# Tuning a minibinder against a HEAT repeat protein

The target is a HEAT repeat-containing protein from Amycolatopsis xylanica.

Target sequence: MSVGASNMIKLVHSLTDDDPAVREEACGGVTDWVSSFSRAEVRLLTTVMLTAATVETTASCRECQLHAVYELADTTFLDAEVVAPIRELDFESLGPSERDYVSYLWAELDVEGGNAGEQAD

Starting binder sequence: MKKKEEELEEVAKEAIEVLAELSEEEKEVQKDFLKDVLKLLIKANLSPAEARKKLAEIVKSLKEIFEEE

Every structure and binding outcome here is a computed prediction rather than a measurement.

## 1. Candidate E14T

Q: Is it true that the E14T variant binds the target more poorly than the starting design?

A: No, it is predicted to bind more strongly. Position 14 lies in the binder's first helix, where neither glutamate nor threonine keeps steady contact with the target. Elsewhere, binder Lys54 stops packing against target Thr51, and binder Glu69 against target Ala5. The contacts do not explain the gain. E14T is carried forward.

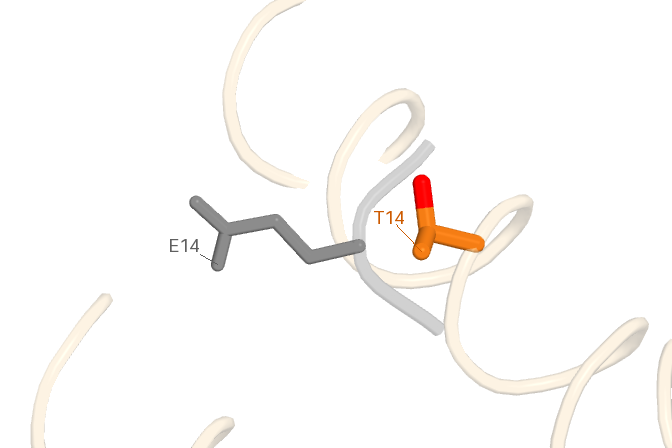
E14T, with the old side chain (gray) overlaid on the new pose (new side chain orange); target residues, otherwise blue, are too distant to be drawn. Only one of the repeated predictions is pictured each time, with dashes for its possible hydrogen bonds; the description keeps to bonds found in a majority of the models.

## 2. Candidate L41F, I65M

Q: Do L41F and I65M make the binder–target association less stable?

A: Yes, the modelled association becomes far less stable. In helix 2, Phe41 rests against target Thr51, which leucine only grazes. In helix 3, Met65 keeps isoleucine's contacts with target Ala5, Met8 and Glu41 but loses Gly4 and Ala40. Binder Ile58 also leaves target Thr47. Flexible methionine may fit less snugly than branched isoleucine, though either mutation could be responsible. Neither is kept.

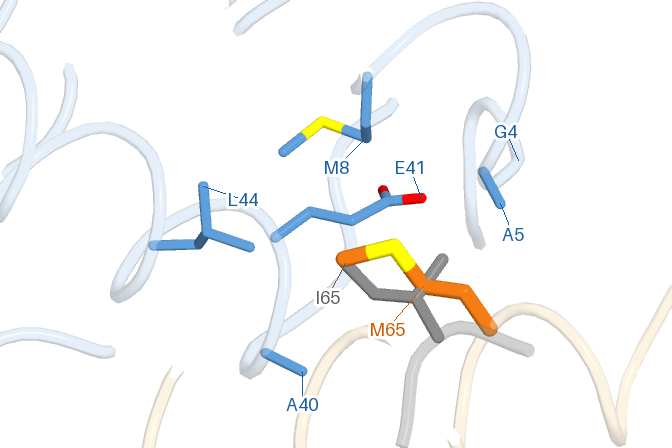
I65M among target Gly4, Ala5, Met8, Ala40, Glu41 and Leu44.

## 3. Candidate F33L

Q: Does F33L reduce the binder's affinity for the target?

A: Yes, predicted affinity falls sharply. Phe33, in helix 2, sits on a hydrophobic patch formed by target Ile9, Val12 and Leu44. Leucine reaches the same residues, but probably covers them less fully than a broad aromatic ring. New contacts elsewhere, including a salt bridge from binder Glu57 to target Arg43, do not compensate. Phe33 stays.

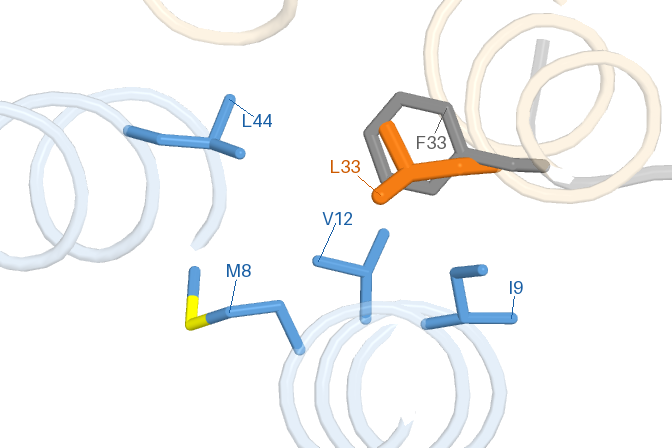
F33L beside target Met8, Ile9, Val12 and Leu44.

## 4. Candidate E69V

Q: Quick question: does E69V make the binder bind better?

A: No, it is predicted to bind much worse. Glu69, at the binder's tail, touches target Gly4 and hydrogen-bonds to the backbone of target Ala5. Valine, whose side chain cannot form hydrogen bonds, makes no lasting contact. This suggests that a polar residue helps tether the tail, and the mutation is dropped.

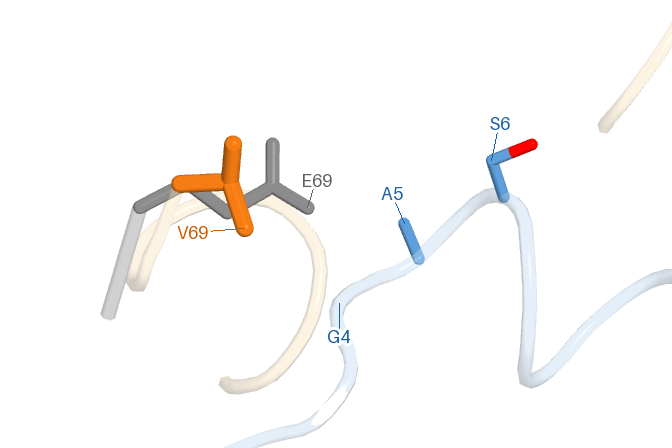
E69V near target Gly4, Ala5 and Ser6.

## 5. Candidate F33W, E64Q, E68S

Q: Is binding diminished in the variant with F33W, E64Q and E68S?

A: Yes, predicted binding is greatly diminished, and no reliable bound arrangement emerges. Tryptophan may be too bulky for the patch that binder Phe33 occupies. The helix 3 mutations also replace Glu68, which hydrogen-bonds to target Ser38, and Glu64, which skims target Ala40. The cause cannot be isolated, and all three are discarded.

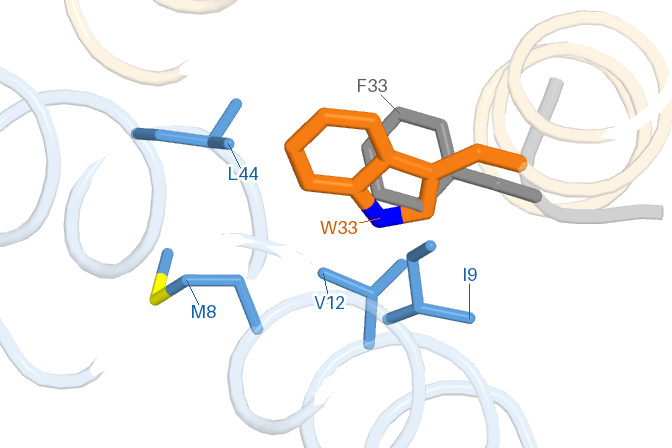
F33W with target Met8, Ile9, Val12 and Leu44.

## 6. Candidate S61A, E69Q

Q: If S61A and E69Q were the only differences from the best design so far, would binding remain the same?

A: No, it is predicted to increase. Ala61 in helix 3 lies against target Leu44 as serine does, and its methyl group may suit that greasy neighbour better. Gln69 gives up touching target Gly4 but keeps the hydrogen bond to the Ala5 backbone, which evidently needs no negative charge. Either mutation could supply the gain, and both join E14T.

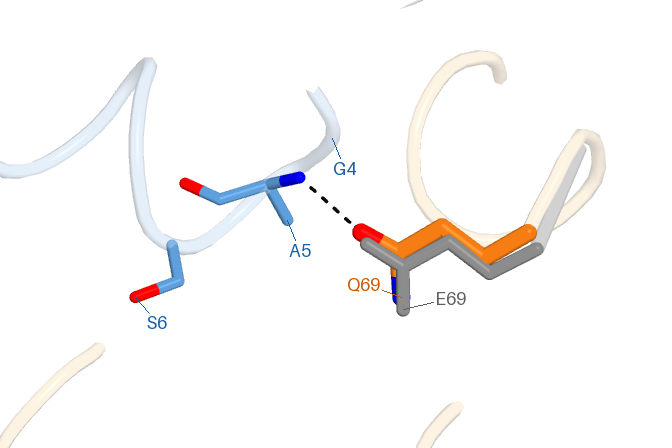
E69Q near target Gly4, Ala5 and Ser6.

## 7. Candidate D32S, F33L, I65V

Q: A colleague thinks the variant with D32S, F33L and I65V binds more poorly than the best design so far. Is that so?

A: Yes, by a wide predicted margin. Ser32 in helix 2 adds only a glancing touch on target His13. Leu33 no longer reaches target Leu44, and the shorter Val65 loses target Gly4, Met8 and Ala40. Shrinking two hydrophobic side chains probably loosens the fit, and F33L is already costly alone. None is kept.

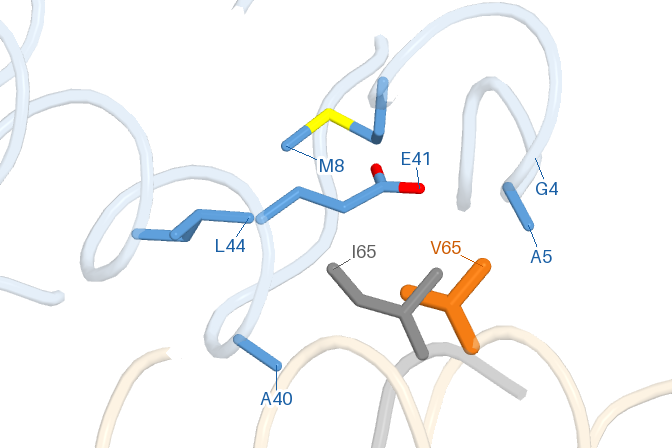
I65V among target Gly4, Ala5, Met8, Ala40, Glu41 and Leu44.

## 8. Candidate L41A

Q: Does L41A make the association less stable?

A: Yes, computed stability drops steeply. Binder Leu41 only brushes target Thr51, and alanine loses even that. Farther away, binder Gln69 loses its hydrogen bond to target Ala5. So slight a direct contact hardly explains the drop; perhaps leucine also helps hold the binder's helices in place. Leu41 stays.

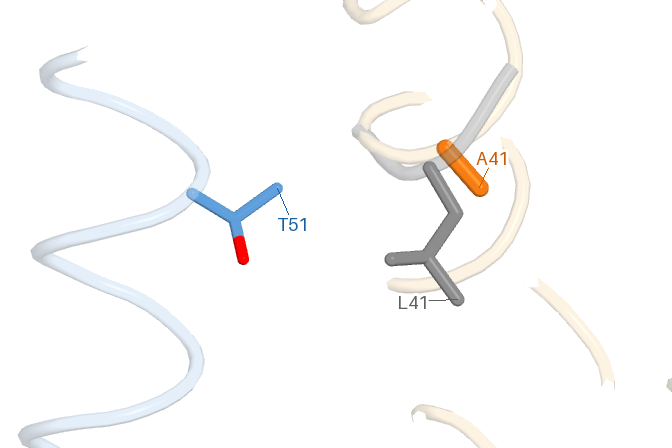
L41A beside target Thr51.

## 9. Candidate A61Q, F66Y, E68Y

Q: Do A61Q, F66Y and E68Y reduce affinity for the target?

A: No, predicted affinity increases. All three lie in helix 3. Gln61 maintains the contact with target Leu44, and Tyr66 the one with target Ala5. Tyr68 has no steady partner, so the hydrogen bond to target Ser38 goes, but so does a negative charge close to target Glu41.

Elsewhere, binder Leu62 gains contact with target Ala5, while binder Lys53 loses its salt bridge to target Glu81. Less repulsion and adjusted packing are plausible reasons for the gain, but no mutation can be credited alone. All three are carried forward.

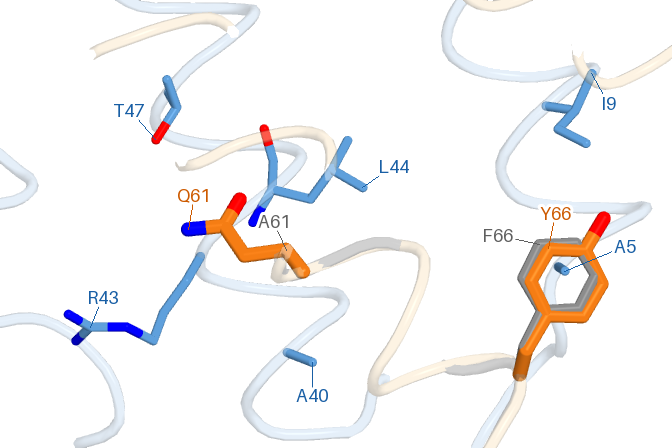
A61Q and F66Y with target Ala5, Ile9, Ala40, Arg43, Leu44 and Thr47.

## 10. Candidate F33L, D36N

Q: Do F33L and D36N make the binder bind better?

A: No, predicted binding is far worse, and the binder cannot be placed with confidence. In the best design so far, Asp36 in helix 2 hydrogen-bonds to target His13. Neutral asparagine might weaken that pairing, but F33L could account for the loss by itself. Both are dropped.

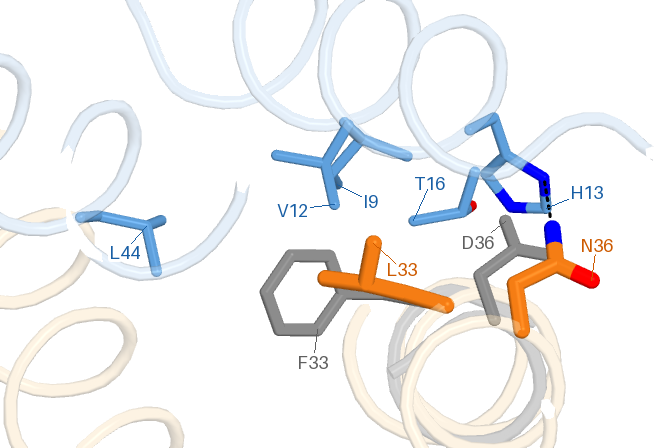
F33L and D36N with target Ile9, Val12, His13, Thr16 and Leu44.

## 11. Candidate V29I, D32S, Y66F

Q: Is binding diminished with V29I, D32S and Y66F?

A: Yes, it is predicted to be much diminished. In helix 2, Ile29 meets target Ile9 just as valine does, and Ser32 now grazes it too. Phe66 still rests on target Ala5, but binder Leu62 loses that residue and binder Ile65 loses target Gly4. These modest changes do not clearly explain so large a drop. The candidate is set aside.

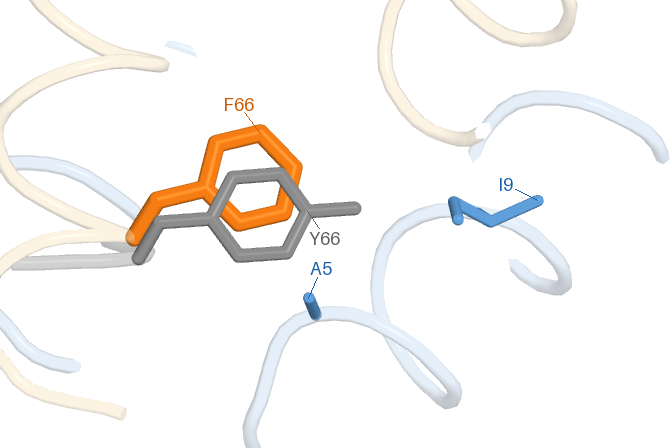
Y66F beside target Ala5 and Ile9.

## 12. Candidate L8R

Q: If L8R were the only difference from the best design so far, would binding remain the same?

A: No, it is expected to decrease greatly. Neither side chain at this helix 1 position steadily touches the target, yet binder Val29, Leu62 and Ile65 lose target Ile9, Ala5 and Gly4, respectively. A charged residue in place of leucine may disturb the binder's own packing, and with it the binding face. Leu8 stays.

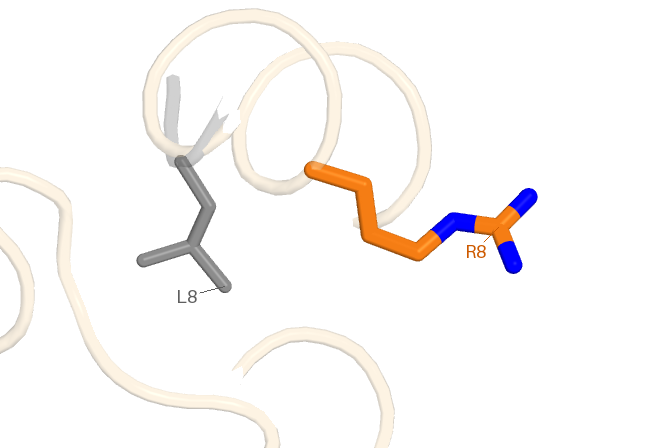
L8R, with the old binder overlaid on the new pose and no target residue near enough to draw.

## 13. Candidate D36N, L40M

Q: Is it true that the variant with D36N and L40M binds more poorly?

A: Yes, far more poorly in the prediction. Asn36 leaves target His13 and hydrogen-bonds to the backbone of target Thr16. One turn along helix 2, Met40 keeps leucine's contacts with target Thr16, Thr51 and Ala52 but trades Val48 for Val55. Binder Phe33 also loses target Ile9 and Leu44, so the pair may unseat the helix. Neither is kept.

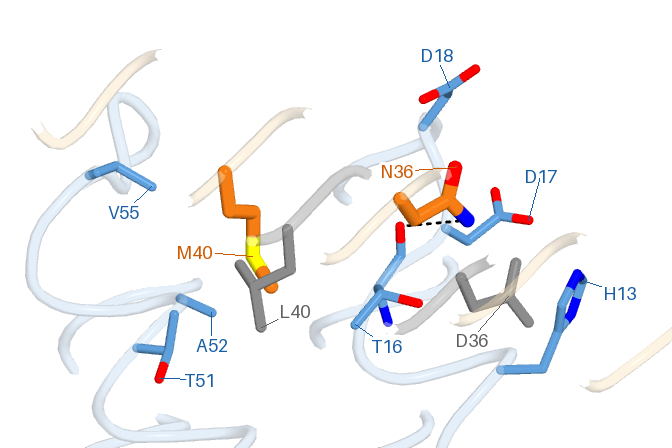
L40M and D36N with target His13, Thr16, Asp18, Thr51, Ala52 and Val55.

## 14. Candidate F33H, L41F, I58F

Q: Do F33H, L41F and I58F make the association less stable?

A: Yes, the modelled complex is far less stable. His33 puts a more polar ring on the same hydrophobic patch. Phe41 reaches target Thr51 and Val55, while Phe58 in helix 3 keeps target Thr47 but exchanges Leu44 for Val48 and Thr51. The binder shifts, possibly pushed by the added bulk, and its Lys39 loses target Thr16 and Asp18. All three mutations are discarded.

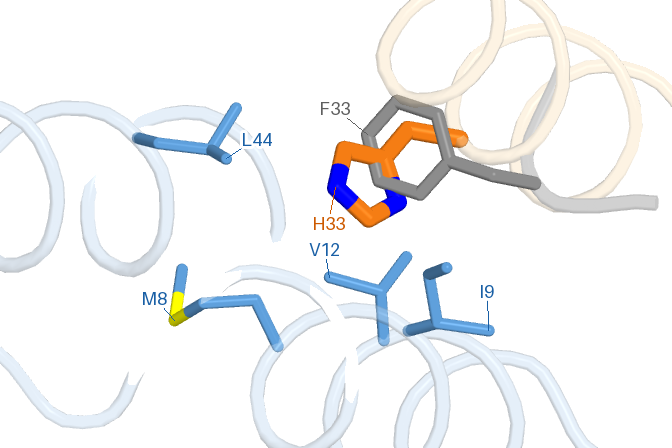
F33H beside target Met8, Ile9, Val12 and Leu44.

## 15. Candidate L40Y, E64Y

Q: Quick question: do L40Y and E64Y improve binding?

A: No, predicted binding is much worse, with no trustworthy placement of the binder. Its Leu40 normally nestles among target Thr16, Val48, Thr51 and Ala52, where tyrosine may not fit. Binder Glu64 is peripheral, which makes L40Y the likelier culprit, though it is not tested alone. Both are dropped.

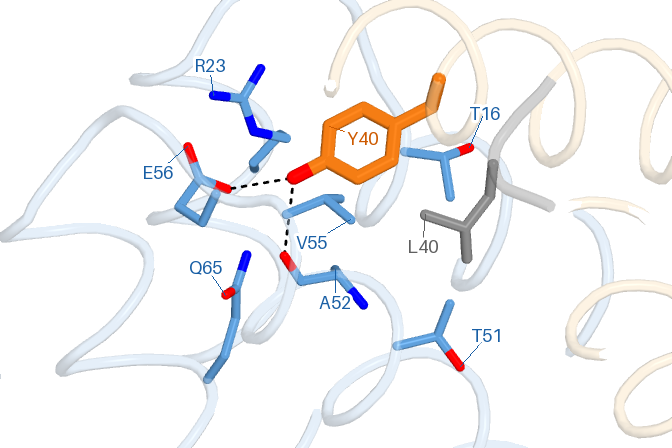
L40Y with target residues including Thr16, Thr51, Ala52 and Val55.

## 16. Candidate K39E, K43D, K54F

Q: Is binding diminished in the variant with K39E, K43D and K54F?

A: Yes, severely in the prediction, and the bound arrangement becomes uncertain. In helix 2, Lys39 normally forms a salt bridge with target Asp18, and Lys43 lightly touches target Val55. Lys54 in helix 3 leans on target Thr47. Glu39 would probably repel the target's aspartate, though the other mutations may contribute. The lysines stay.

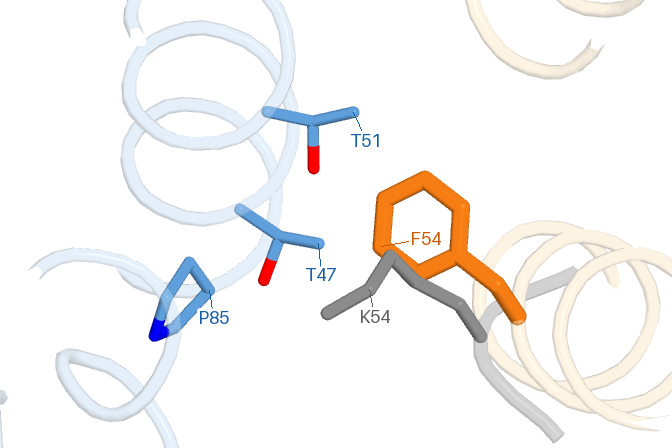
K54F with target Thr47, Thr51 and Pro85.

## 17. Candidate F33L, I65V

Q: Do F33L and I65V reduce the binder's affinity?

A: Yes, predicted affinity plunges, and no dependable bound pose is found. Both mutations trim hydrophobic side chains, one facing target Ile9, Val12 and Leu44, the other the site around target Met8 and Ala40. The result echoes candidate 7, now without D32S, but still does not isolate I65V. Neither is kept.

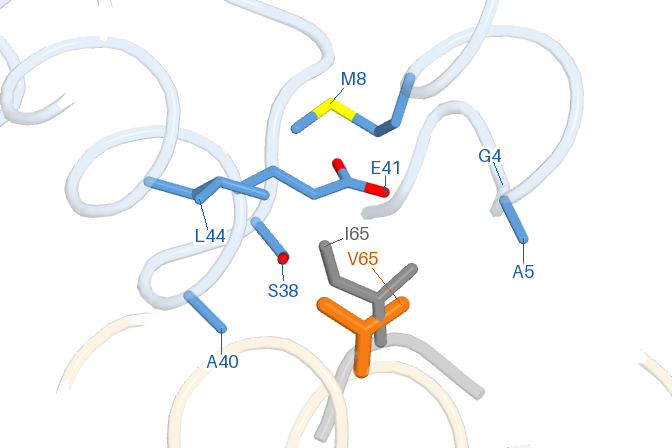
I65V with target Gly4, Ala5, Met8, Ser38, Ala40, Glu41 and Leu44.

## 18. Candidate K39R

Q: If K39R were the only difference from the best design so far, would binding remain the same?

A: Yes, it is predicted to stay about the same. Arg39 preserves the salt bridge to target Asp18 but loses lysine's packing and backbone hydrogen bond with target Thr16. Binder Lys53 regains its salt bridge to target Glu81, which may offset that loss. Positive charge seems to be what matters most at position 39. With no clear gain, lysine stays.

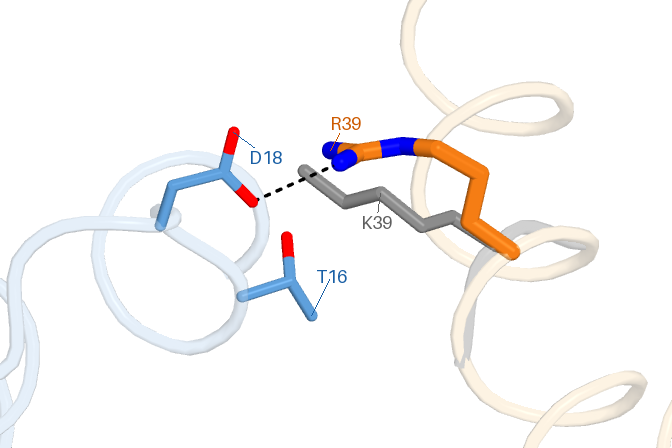
K39R beside target Thr16 and Asp18.

## What this target wants

The best design overall is candidate 9, with a confidently modelled interface and far better predicted binding than the start. Its net mutations are E14T, S61Q, F66Y, E68Y and E69Q.

Final binder sequence: MKKKEEELEEVAKTAIEVLAELSEEEKEVQKDFLKDVLKLLIKANLSPAEARKKLAEIVKQLKEIYEYQ

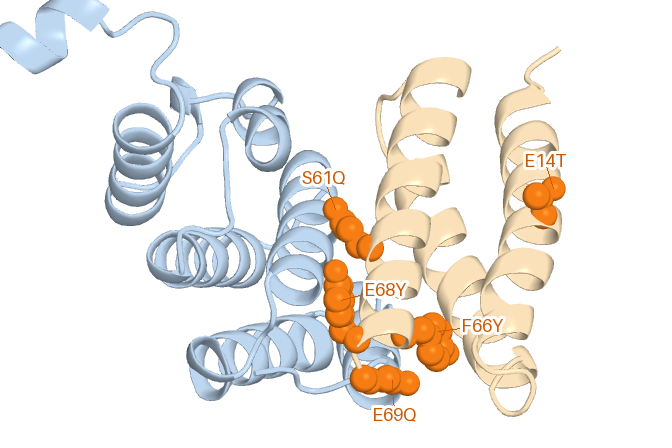
The final complex, with the target pale blue, the binder pale orange and side chains that differ from the start as orange spheres.

The predictions favor a closely fitted hydrophobic face on binder helices 2 and 3. Phe33 covers target Ile9, Val12 and Leu44; Leu40 sits among target Thr16, Val48, Thr51 and Ala52; and Ile65 fills the site around target Ala5, Met8 and Ala40. Every candidate altering one of these three fares far worse, although only F33L is tested alone. Binder Val29, Ile58, Leu62 and Tyr66 extend the packing.

Around that face, the predictions favor Asp36 paired with target His13, a positive residue at 39 for target Asp18, and a polar residue such as glutamine at 69 for the backbone of target Ala5. Binder positions 61, 66 and 68 leave room for change, and a neutral residue at 68 may sit better near target Glu41.

They argue against resizing the hydrophobic anchors, putting a negative charge opposite target Asp18, or ending the chain with valine. They also favor keeping binder Leu8 and Leu41, which matter to predicted binding despite making little or no contact with the target.